Biochemist: Which surface does our nanobody cover on this FtsK gamma domain-containing protein from Micrococcaceae?

The target is: MLSDEDRDLLLQATELVVTTQFGSTPMLQRKLDLSYAQAERIMQVLESHQVVGSAQEPRPREVMVSVDRLASVLDRLKGEGGAP

The starting nanobody is: EVQLLESGGGEVQPGGSLRLSCAASGFYIEYWPVSWYRQAPGKQREWVSTIRTNGSTYYAESVKGRFTISRDNAKNTLYLQMSSLRAEDTAVYYCAKGIGLTRRSLGNESGYDYWGQGTLVTVKP

A model of the two together, with the target as the first chain:
């Protein structure tokens, strides 16, 4: 079960990667003030929700959601909560 | 592009009220901590109030009971309702977007990555 804080981070990360179209773990670290491990854990959750593709280090992950679908994806993730 | 635009400032008599607005674009205000700061002439910018993503509100001791922070997620707008205004409230007021979860240091400016240009509030002597 995700805490409210973890859910907030998931939604924030979704907005960042979709608006920038840049699936970068270091970018999430800077923008969310996270450790690498925390940011990578969030990226793995985003992958499970098909927001980003698989890890391709050192390259960024593919972003699977276009900017015009951002609002609908955020709404779904708010409702889905919980399971990685 | 992230932008924050403050409005609603003006002149007011002591004891008066004003409501400030901060229109946000480029991000959804619902999902980020957002704050009001103020800067009086010749002084450092100081933290006034924060609303966190979960809706919890926090205030500087100097404004508790007189100011109320709120937001309208549908309009993507942050508000500061100010009442019982005093001369020491005279300042340029700024809204600011937090970098992520608001950490325990609400007054730490390094926790905010975007700032508005400010709106002037003058409380007449």
């Amino acid at each position: 079960m995700l805490s409210d804080e973890d859910r907030d981070l998931l939604l924030q990360a979704t907005e960042l990667v979709v608006t920038t179209q840049f699936g970068s773990t270091p970018m999430l670290q800077r923008k969310l003030d996270l450790s690498y491990a925390q940011a990578e854990r969030i990226m793995q959750v985003l992958e499970s929700h098909q927001v980003v593709g698989s890890a391709q280090e050192p390259r960024p992950r593919e972003v699977m959601v276009s900017v015009d679908r951002l609002a609908s994806v955020l709404d779904r993730l708010k409702g889905e909560g919980g399971a990685p | 592009e992230v932008q924050l635009l403050e409005s609603g400032g003006g002149e007011v008599q002591p004891g008066g009220s004003l409501r400030l607005s901060c229109a946000a674009s480029g991000f959804y205000i619902e999902y980020w901590p957002v704050s009001w700061y103020r800067q009086a002439p010749g002084k450092q910018r100081e933290w006034v109030s924060t609303i966190r993503t979960n809706g919890s509100t926090y205030y500087a001791e100097s404004v508790k009971g007189r100011f109320t922070i709120s937001r309208d997620n549908a309009k993507n707008t942050l508000y500061l309702q100010m009442s019982s205004l005093r001369a020491e409230d005279t300042a340029v007021y700024y809204c600011a977007k937090g970098i992520g979860l608001t950490r325990r240091s609400l007054g730490n400016e390094s926790g905010y990555d975007y700032w508005g240009q400010g709106t002037l509030v003058t409380v007449k002597p």

Structural biologist: A largely helical patch where leucines lie among polar and charged residues, including the target's Glu5, Asp8, Gln12, Glu15 and Lys78. All structures and effects here are computed, not measured, with each outcome reflecting how a predicted interface is rated. Numbering is sequential along each chain.

Biochemist: Call the best design so far the incumbent. Which binds more strongly, the starting nanobody or its mutant with glutamate 30 to glycine and leucine 101 to threonine?

Structural biologist: The starting nanobody is predicted to. Its Glu30 forms a salt bridge with target Lys78, and Leu101 rests against target Glu5 and Leu9. The mutant cannot be placed reliably, so the cause is unclear.

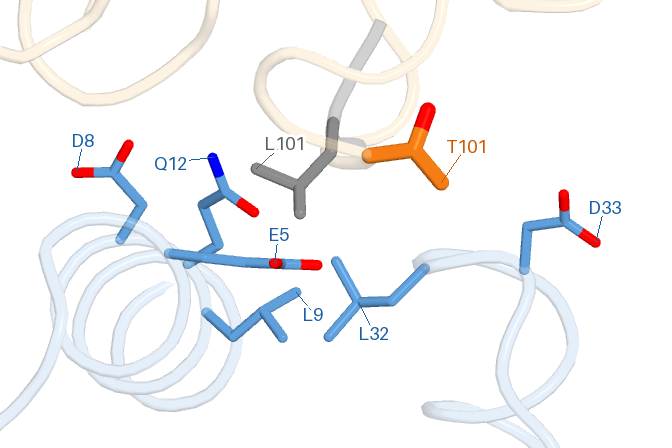
Leucine 101 to threonine, old side chain gray and new orange, with target Glu5, Leu9 and their neighbours in blue. In every panel, a dashed line is a polar contact in that particular model; the discussion ignores those that don't recur across predictions.

Biochemist: How would you classify phenylalanine 27 to histidine with tyrosine 31 to glutamate?

Structural biologist: Strongly affinity-reducing, by prediction. Phe27 only grazes the target, but Tyr31 lies against target Leu11, Leu74 and Lys78. A charge probably suits those leucines poorly, though the mutant's pose is uncertain.

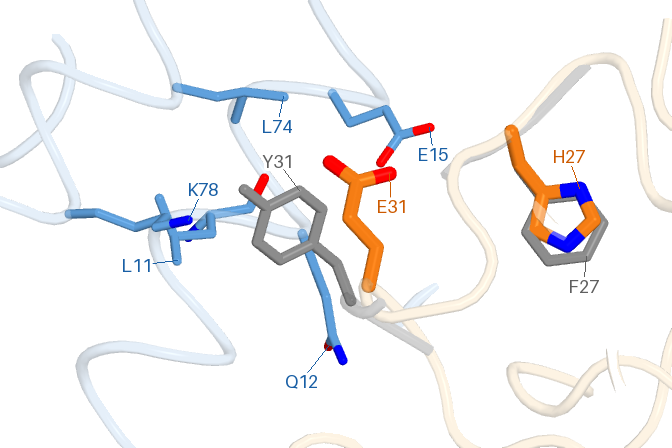
Tyrosine 31 to glutamate and phenylalanine 27 to histidine, overlaid on the earlier pose, with target Leu11, Glu15 and Leu74.

Biochemist: Does glutamate 30 to aspartate with asparagine 54 to serine loosen the hold?

Structural biologist: Yes, the predicted hold is much weaker. Asn54 hardly reaches target Asp8, and the shorter aspartate may miss target Lys78, but no dependable pose confirms that.

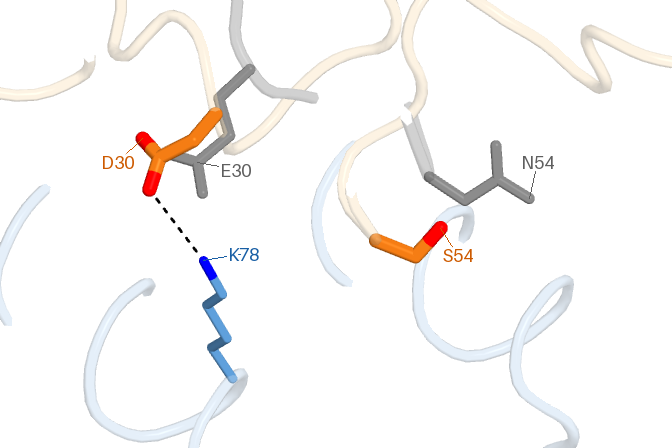
Glutamate 30 to aspartate and asparagine 54 to serine, with target Lys78.

Biochemist: Does tyrosine 28 to threonine with tyrosine 31 to isoleucine retain, exceed or fall short of the incumbent's binding?

Structural biologist: It exceeds it in the prediction, and both mutations carry forward. Thr28 gives up target Leu70 but adds a hydrogen bond to target Glu15 alongside the backbone one. Ile31 stays against target Leu11 and Leu74, exchanging Lys78 for Glu15. Smaller side chains may seat CDR1 more closely.

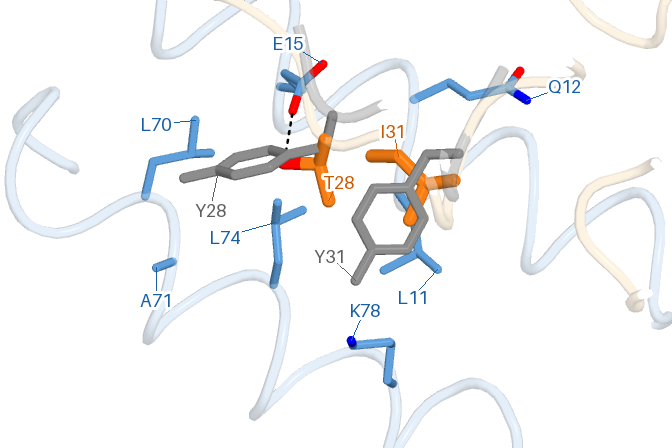
Tyrosine 31 to isoleucine and tyrosine 28 to threonine, with target Leu11, Glu15 and Leu74.

Biochemist: Is binding gained or reduced with proline 33 to isoleucine and glycine 107 to threonine?

Structural biologist: Gained, as modelled, making this the incumbent. Pro33 skims target Gln12, and neither new residue touches the target consistently, so contacts don't explain the gain.

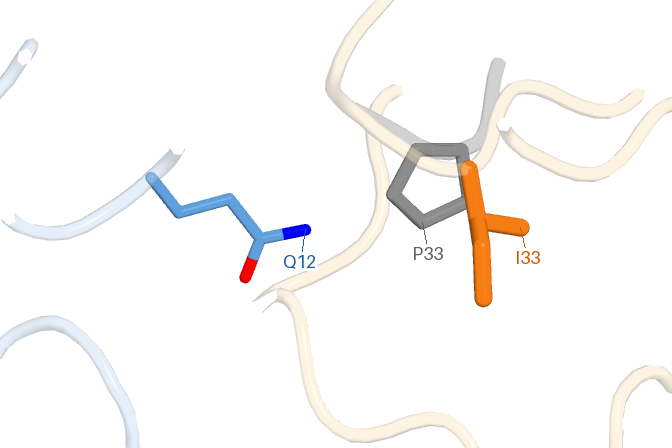
Proline 33 to isoleucine, with target Gln12.

Biochemist: Is isoleucine 31 to methionine with leucine 101 to tyrosine an improvement or a regression?

Structural biologist: A large predicted regression. Met31 keeps isoleucine's partners, while position 101, by now against target Leu9 and Asp33, shifts to Glu5 and Leu9. Neither change clearly accounts for it.

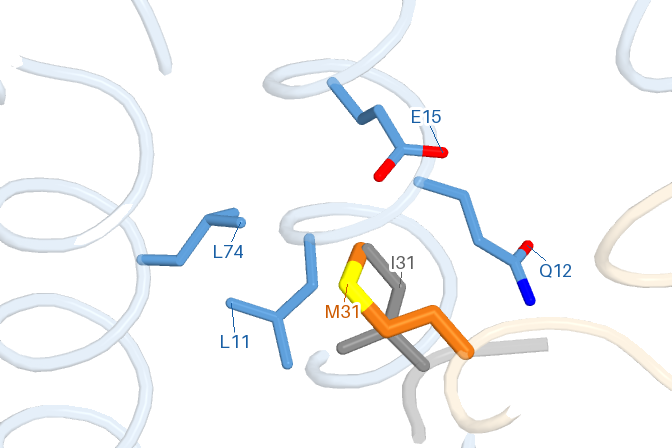
Isoleucine 31 to methionine, with target Leu11, Glu15 and Leu74.

Biochemist: Rank isoleucine 31 to tyrosine with leucine 101 to serine against the incumbent.

Structural biologist: The incumbent is expected to bind more strongly. Tyr31 loses packing against target Glu15, and little Ser101 scarcely reaches target Leu9. Either loss could matter.

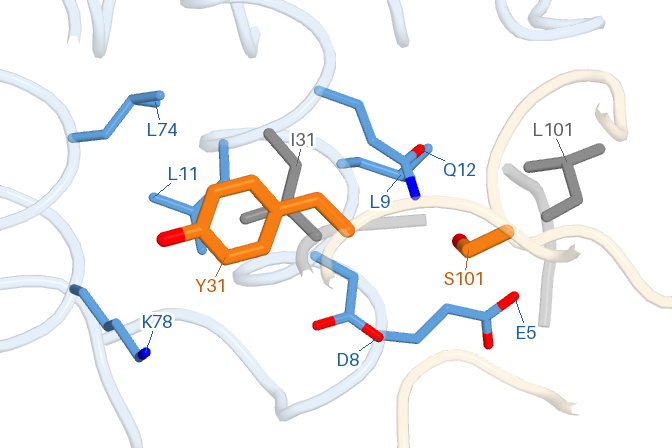
Isoleucine 31 to tyrosine and leucine 101 to serine, with target Leu9, Leu11 and Leu74.

Biochemist: Is isoleucine 31 to threonine with tryptophan 32 to arginine affinity-enhancing, affinity-reducing or neutral?

Structural biologist: Sharply reducing, in the model. Trp32 covers target Gln12, Leu16 and Leu32 and hydrogen-bonds to Glu15. No trustworthy pose emerges, but both replacements presumably offer the target's leucines less nonpolar surface.

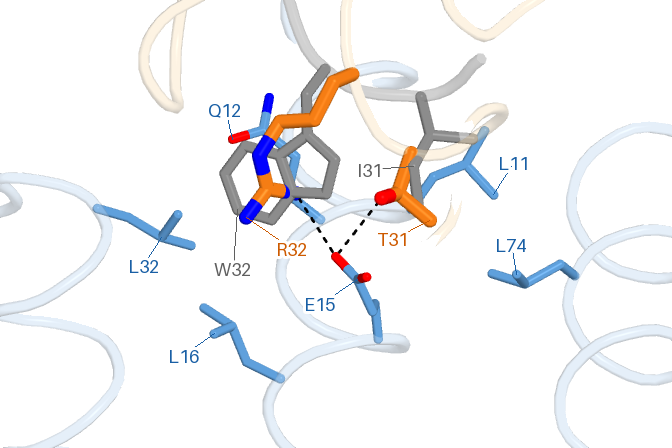
Isoleucine 31 to threonine and tryptophan 32 to arginine, with target Leu11, Leu16 and Leu32.

Biochemist: Does arginine 52 to glutamate with threonine 53 to valine weaken the hold?

Structural biologist: No, the computed hold is about the same, and the incumbent stays. Position 52 loses only marginal contacts. Val53 still leans on target Asp8 without threonine's hydrogen bond, suggesting that bond is dispensable.

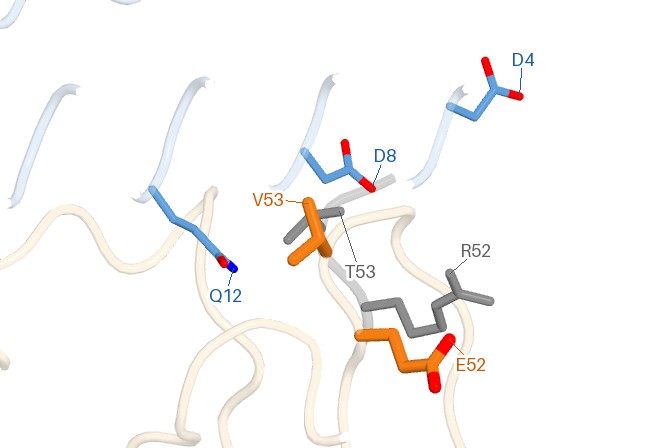
Threonine 53 to valine and arginine 52 to glutamate, with target Asp4 and Asp8.

Biochemist: Does leucine 101 to threonine with glutamate 109 to proline match, exceed or fall short of the incumbent?

Structural biologist: Its predicted binding exceeds it, so both are kept. Thr101 leaves target Leu9 and Asp33 and just brushes Leu32, while position 109 makes no lasting contact either way. That leaves the gain unexplained, but hints that Gly30 was the trouble when paired with Thr101.

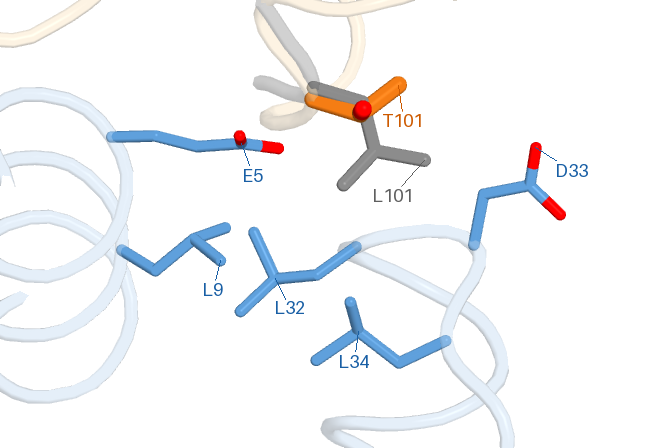
Leucine 101 to threonine, with target Leu9, Leu32 and Asp33.

Biochemist: Do tryptophan 32 to glutamine and glycine 100 to threonine gain or lose binding?

Structural biologist: They are predicted to lose a great deal. Glutamine lacks the broad ring that covers target Leu16 and Leu32, and threonine adds bulk where Gly100 skirts the target. Without a credible pose, both explanations are tentative.

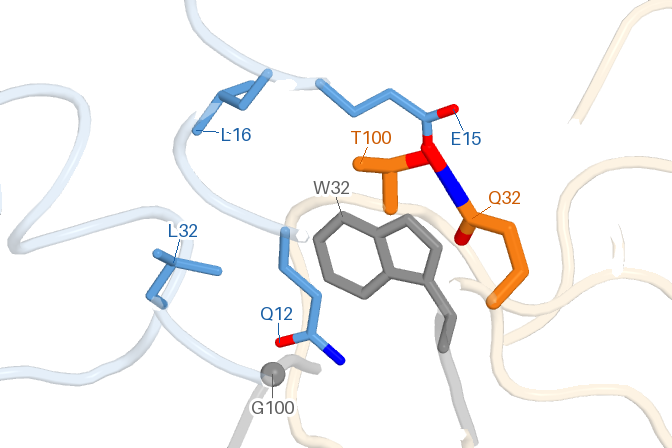
Tryptophan 32 to glutamine and glycine 100 to threonine, with target Glu15, Leu16 and Leu32.

Biochemist: Is threonine 28 to valine with threonine 102 to serine a step forward or back?

Structural biologist: A long step back in modelled binding. Valine has threonine's shape but no hydroxyl, so the side-chain hydrogen bond to target Glu15 disappears. Its packing against target Leu74 and Ser102's new bond to target Glu5 apparently cannot compensate.

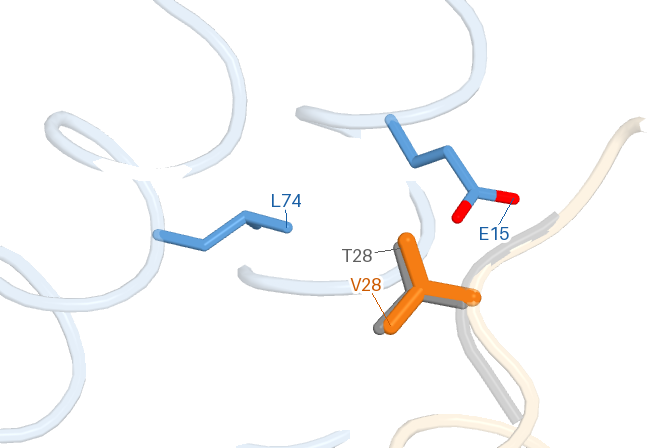
Threonine 28 to valine, with target Glu15 and Leu74.

Biochemist: Which binds more strongly, the incumbent or glutamate 30 to glutamine with glycine 100 to phenylalanine?

Structural biologist: The incumbent, by a wide predicted margin. Neutral Gln30 reduces the salt bridge with target Lys78 to a hydrogen bond. Phe100 settles against target Glu5, Asp8 and Gln12, but the salt bridge between nanobody Arg103 and target Glu5 is lost. Added packing seems a poor trade for those charge pairs.

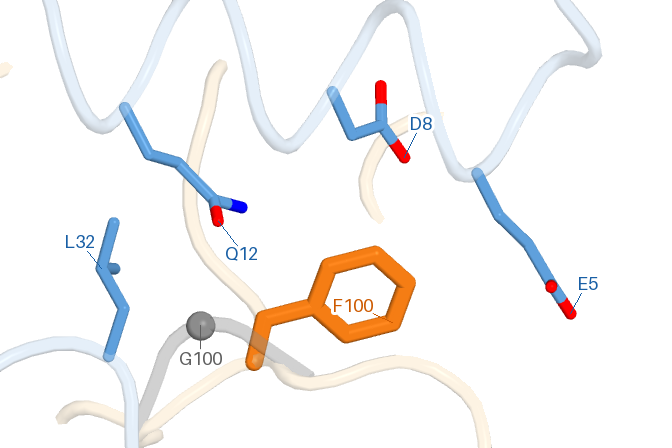
Glycine 100 to phenylalanine, with target Glu5, Asp8 and Gln12.

Biochemist: Classify isoleucine 99 to tryptophan with glycine 100 to leucine.

Structural biologist: Heavily affinity-reducing, as computed. Ile99 sits against target Leu32, whereas Trp99 only grazes it and Leu100 finds no stable partner. The extra bulk may displace CDR3.

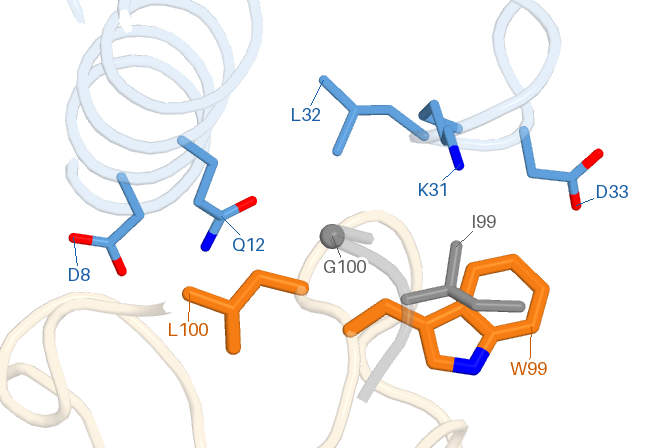
Isoleucine 99 to tryptophan and glycine 100 to leucine, with target Leu32 and Asp33.

Biochemist: Does threonine 28 to glycine with arginine 104 to asparagine reduce the hold?

Structural biologist: Yes, the expected hold drops steeply. Gly28 retains only the backbone bond to target Glu15. Arg104's packing and salt bridge with target Asp33 become just a hydrogen bond. Nanobody Ile31 and Ile99 also lose target Leu74 and Leu32 respectively, suggesting wider loosening.

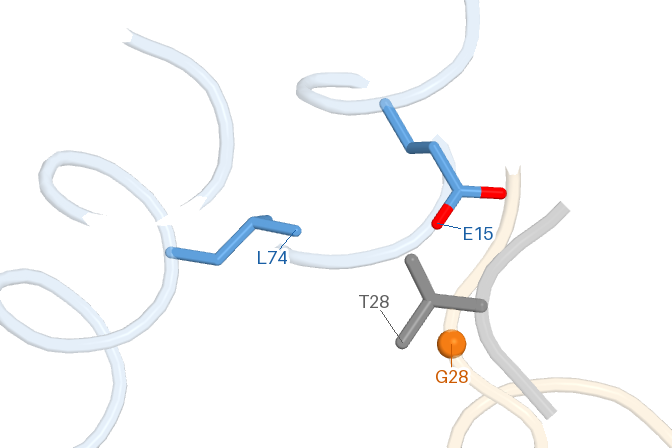
Threonine 28 to glycine, with target Glu15 and Leu74.

Biochemist: Does glutamate 30 to serine with isoleucine 31 to tyrosine equal, surpass or fall short of the incumbent?

Structural biologist: Predicted binding falls far short. Ser30 lets go of target Lys78. Tyr31 hydrogen-bonds to that lysine but loses packing against target Glu15, and its neutral hydroxyl probably cannot replace a carboxylate.

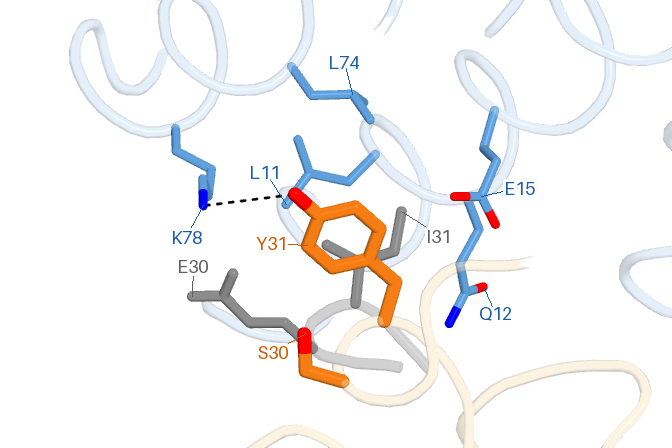
Isoleucine 31 to tyrosine and glutamate 30 to serine, with target Glu15 and Lys78.

Biochemist: Is binding gained or reduced with glycine 100 to leucine and arginine 104 to asparagine?

Structural biologist: Reduced, the prediction says. Leu100 adds no persistent contact, while the salt bridges from position 104 to target Asp33 and from Arg103 to target Glu5 vanish, plausibly explaining the drop.

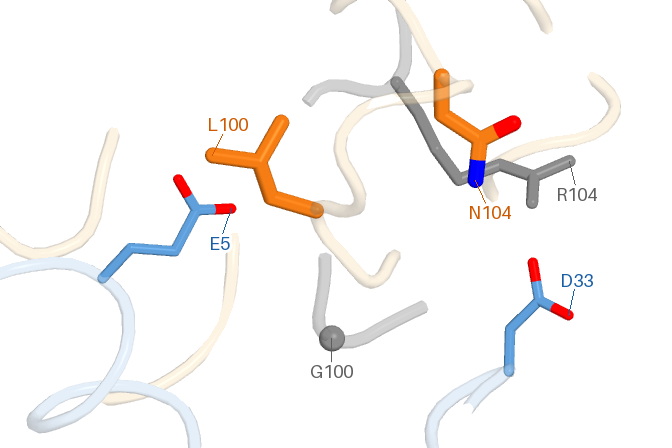
Glycine 100 to leucine and arginine 104 to asparagine, with target Glu5 and Asp33 and the old binder overlaid on the new pose.

Biochemist: Is threonine 28 to aspartate with glutamate 30 to arginine an improvement or a regression?

Structural biologist: A severe regression in computed binding. Asp28 keeps only the backbone bond to target Glu15, itself an acid. Arg30 pairs with target Asp75 but sits near the target's positive Lys78. Repulsion may operate at both sites.

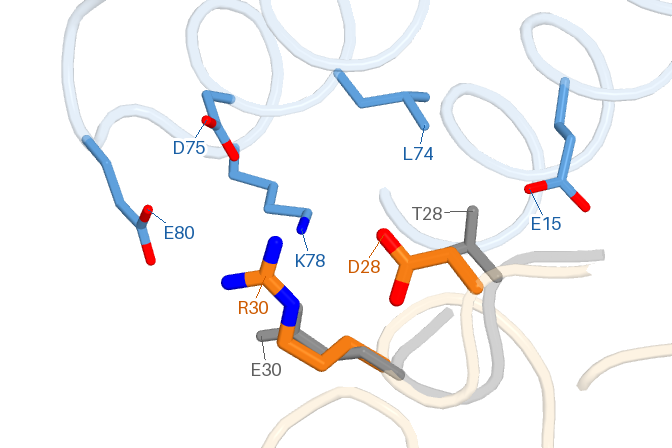
Threonine 28 to aspartate and glutamate 30 to arginine, with target Glu15, Asp75 and Lys78.

Biochemist: Rank phenylalanine 27 to asparagine with arginine 103 to tyrosine against the incumbent.

Structural biologist: The incumbent is predicted to bind far more strongly. Position 27 remains peripheral, while Tyr103 touches target Glu5 without arginine's salt bridge. The missing charge is a likely cause, though Phe27 might also support CDR1's shape.

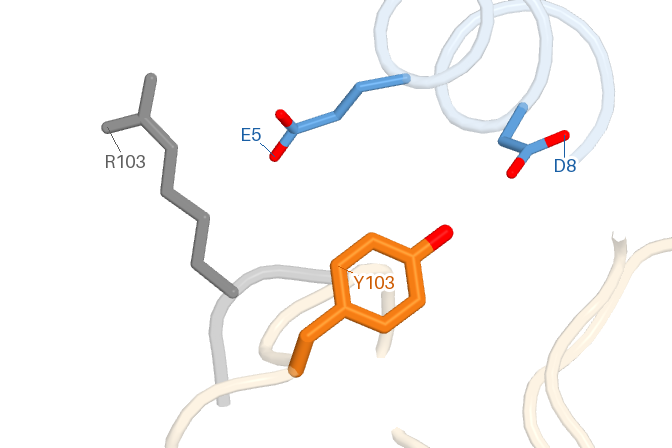
Arginine 103 to tyrosine, with target Glu5 and Asp8.

Biochemist: Which design is best overall?

Structural biologist: The one carrying Thr28, Ile31, Ile33, Thr101, Thr107 and Pro109, with a confidently modelled interface and far better predicted binding than the start.

Its sequence is: EVQLLESGGGEVQPGGSLRLSCAASGFTIEIWIVSWYRQAPGKQREWVSTIRTNGSTYYAESVKGRFTISRDNAKNTLYLQMSSLRAEDTAVYYCAKGIGTTRRSLTNPSGYDYWGQGTLVTVKP

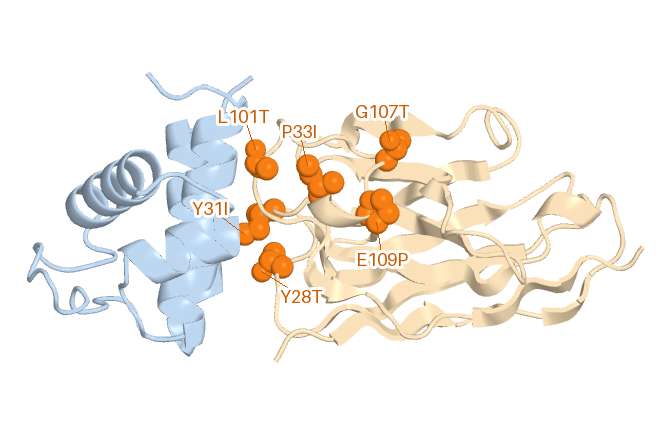
The final complex, target pale blue and nanobody pale orange, with side chains that differ from the start as orange spheres.

Biochemist: What does this target want from a binder?

Structural biologist: The mutations come in pairs, so individual roles are inferred. In CDR1, the predictions favor a hydroxyl at 28 for target Glu15, glutamate at 30 for target Lys78, isoleucine at 31 for target Leu11 and Leu74, and tryptophan at 32 for target Leu16 and Leu32. In CDR3, they favor isoleucine at 99 against target Leu32, glycine at 100, and arginines at 103 and 104 for target Glu5 and Asp33. Position 53 appears to accept threonine or valine against target Asp8.

They disfavor polar replacements at 31 and 32, extra bulk at 99 and 100, like charges beside target Glu15 or Lys78, and trading salt bridges for neutral contacts.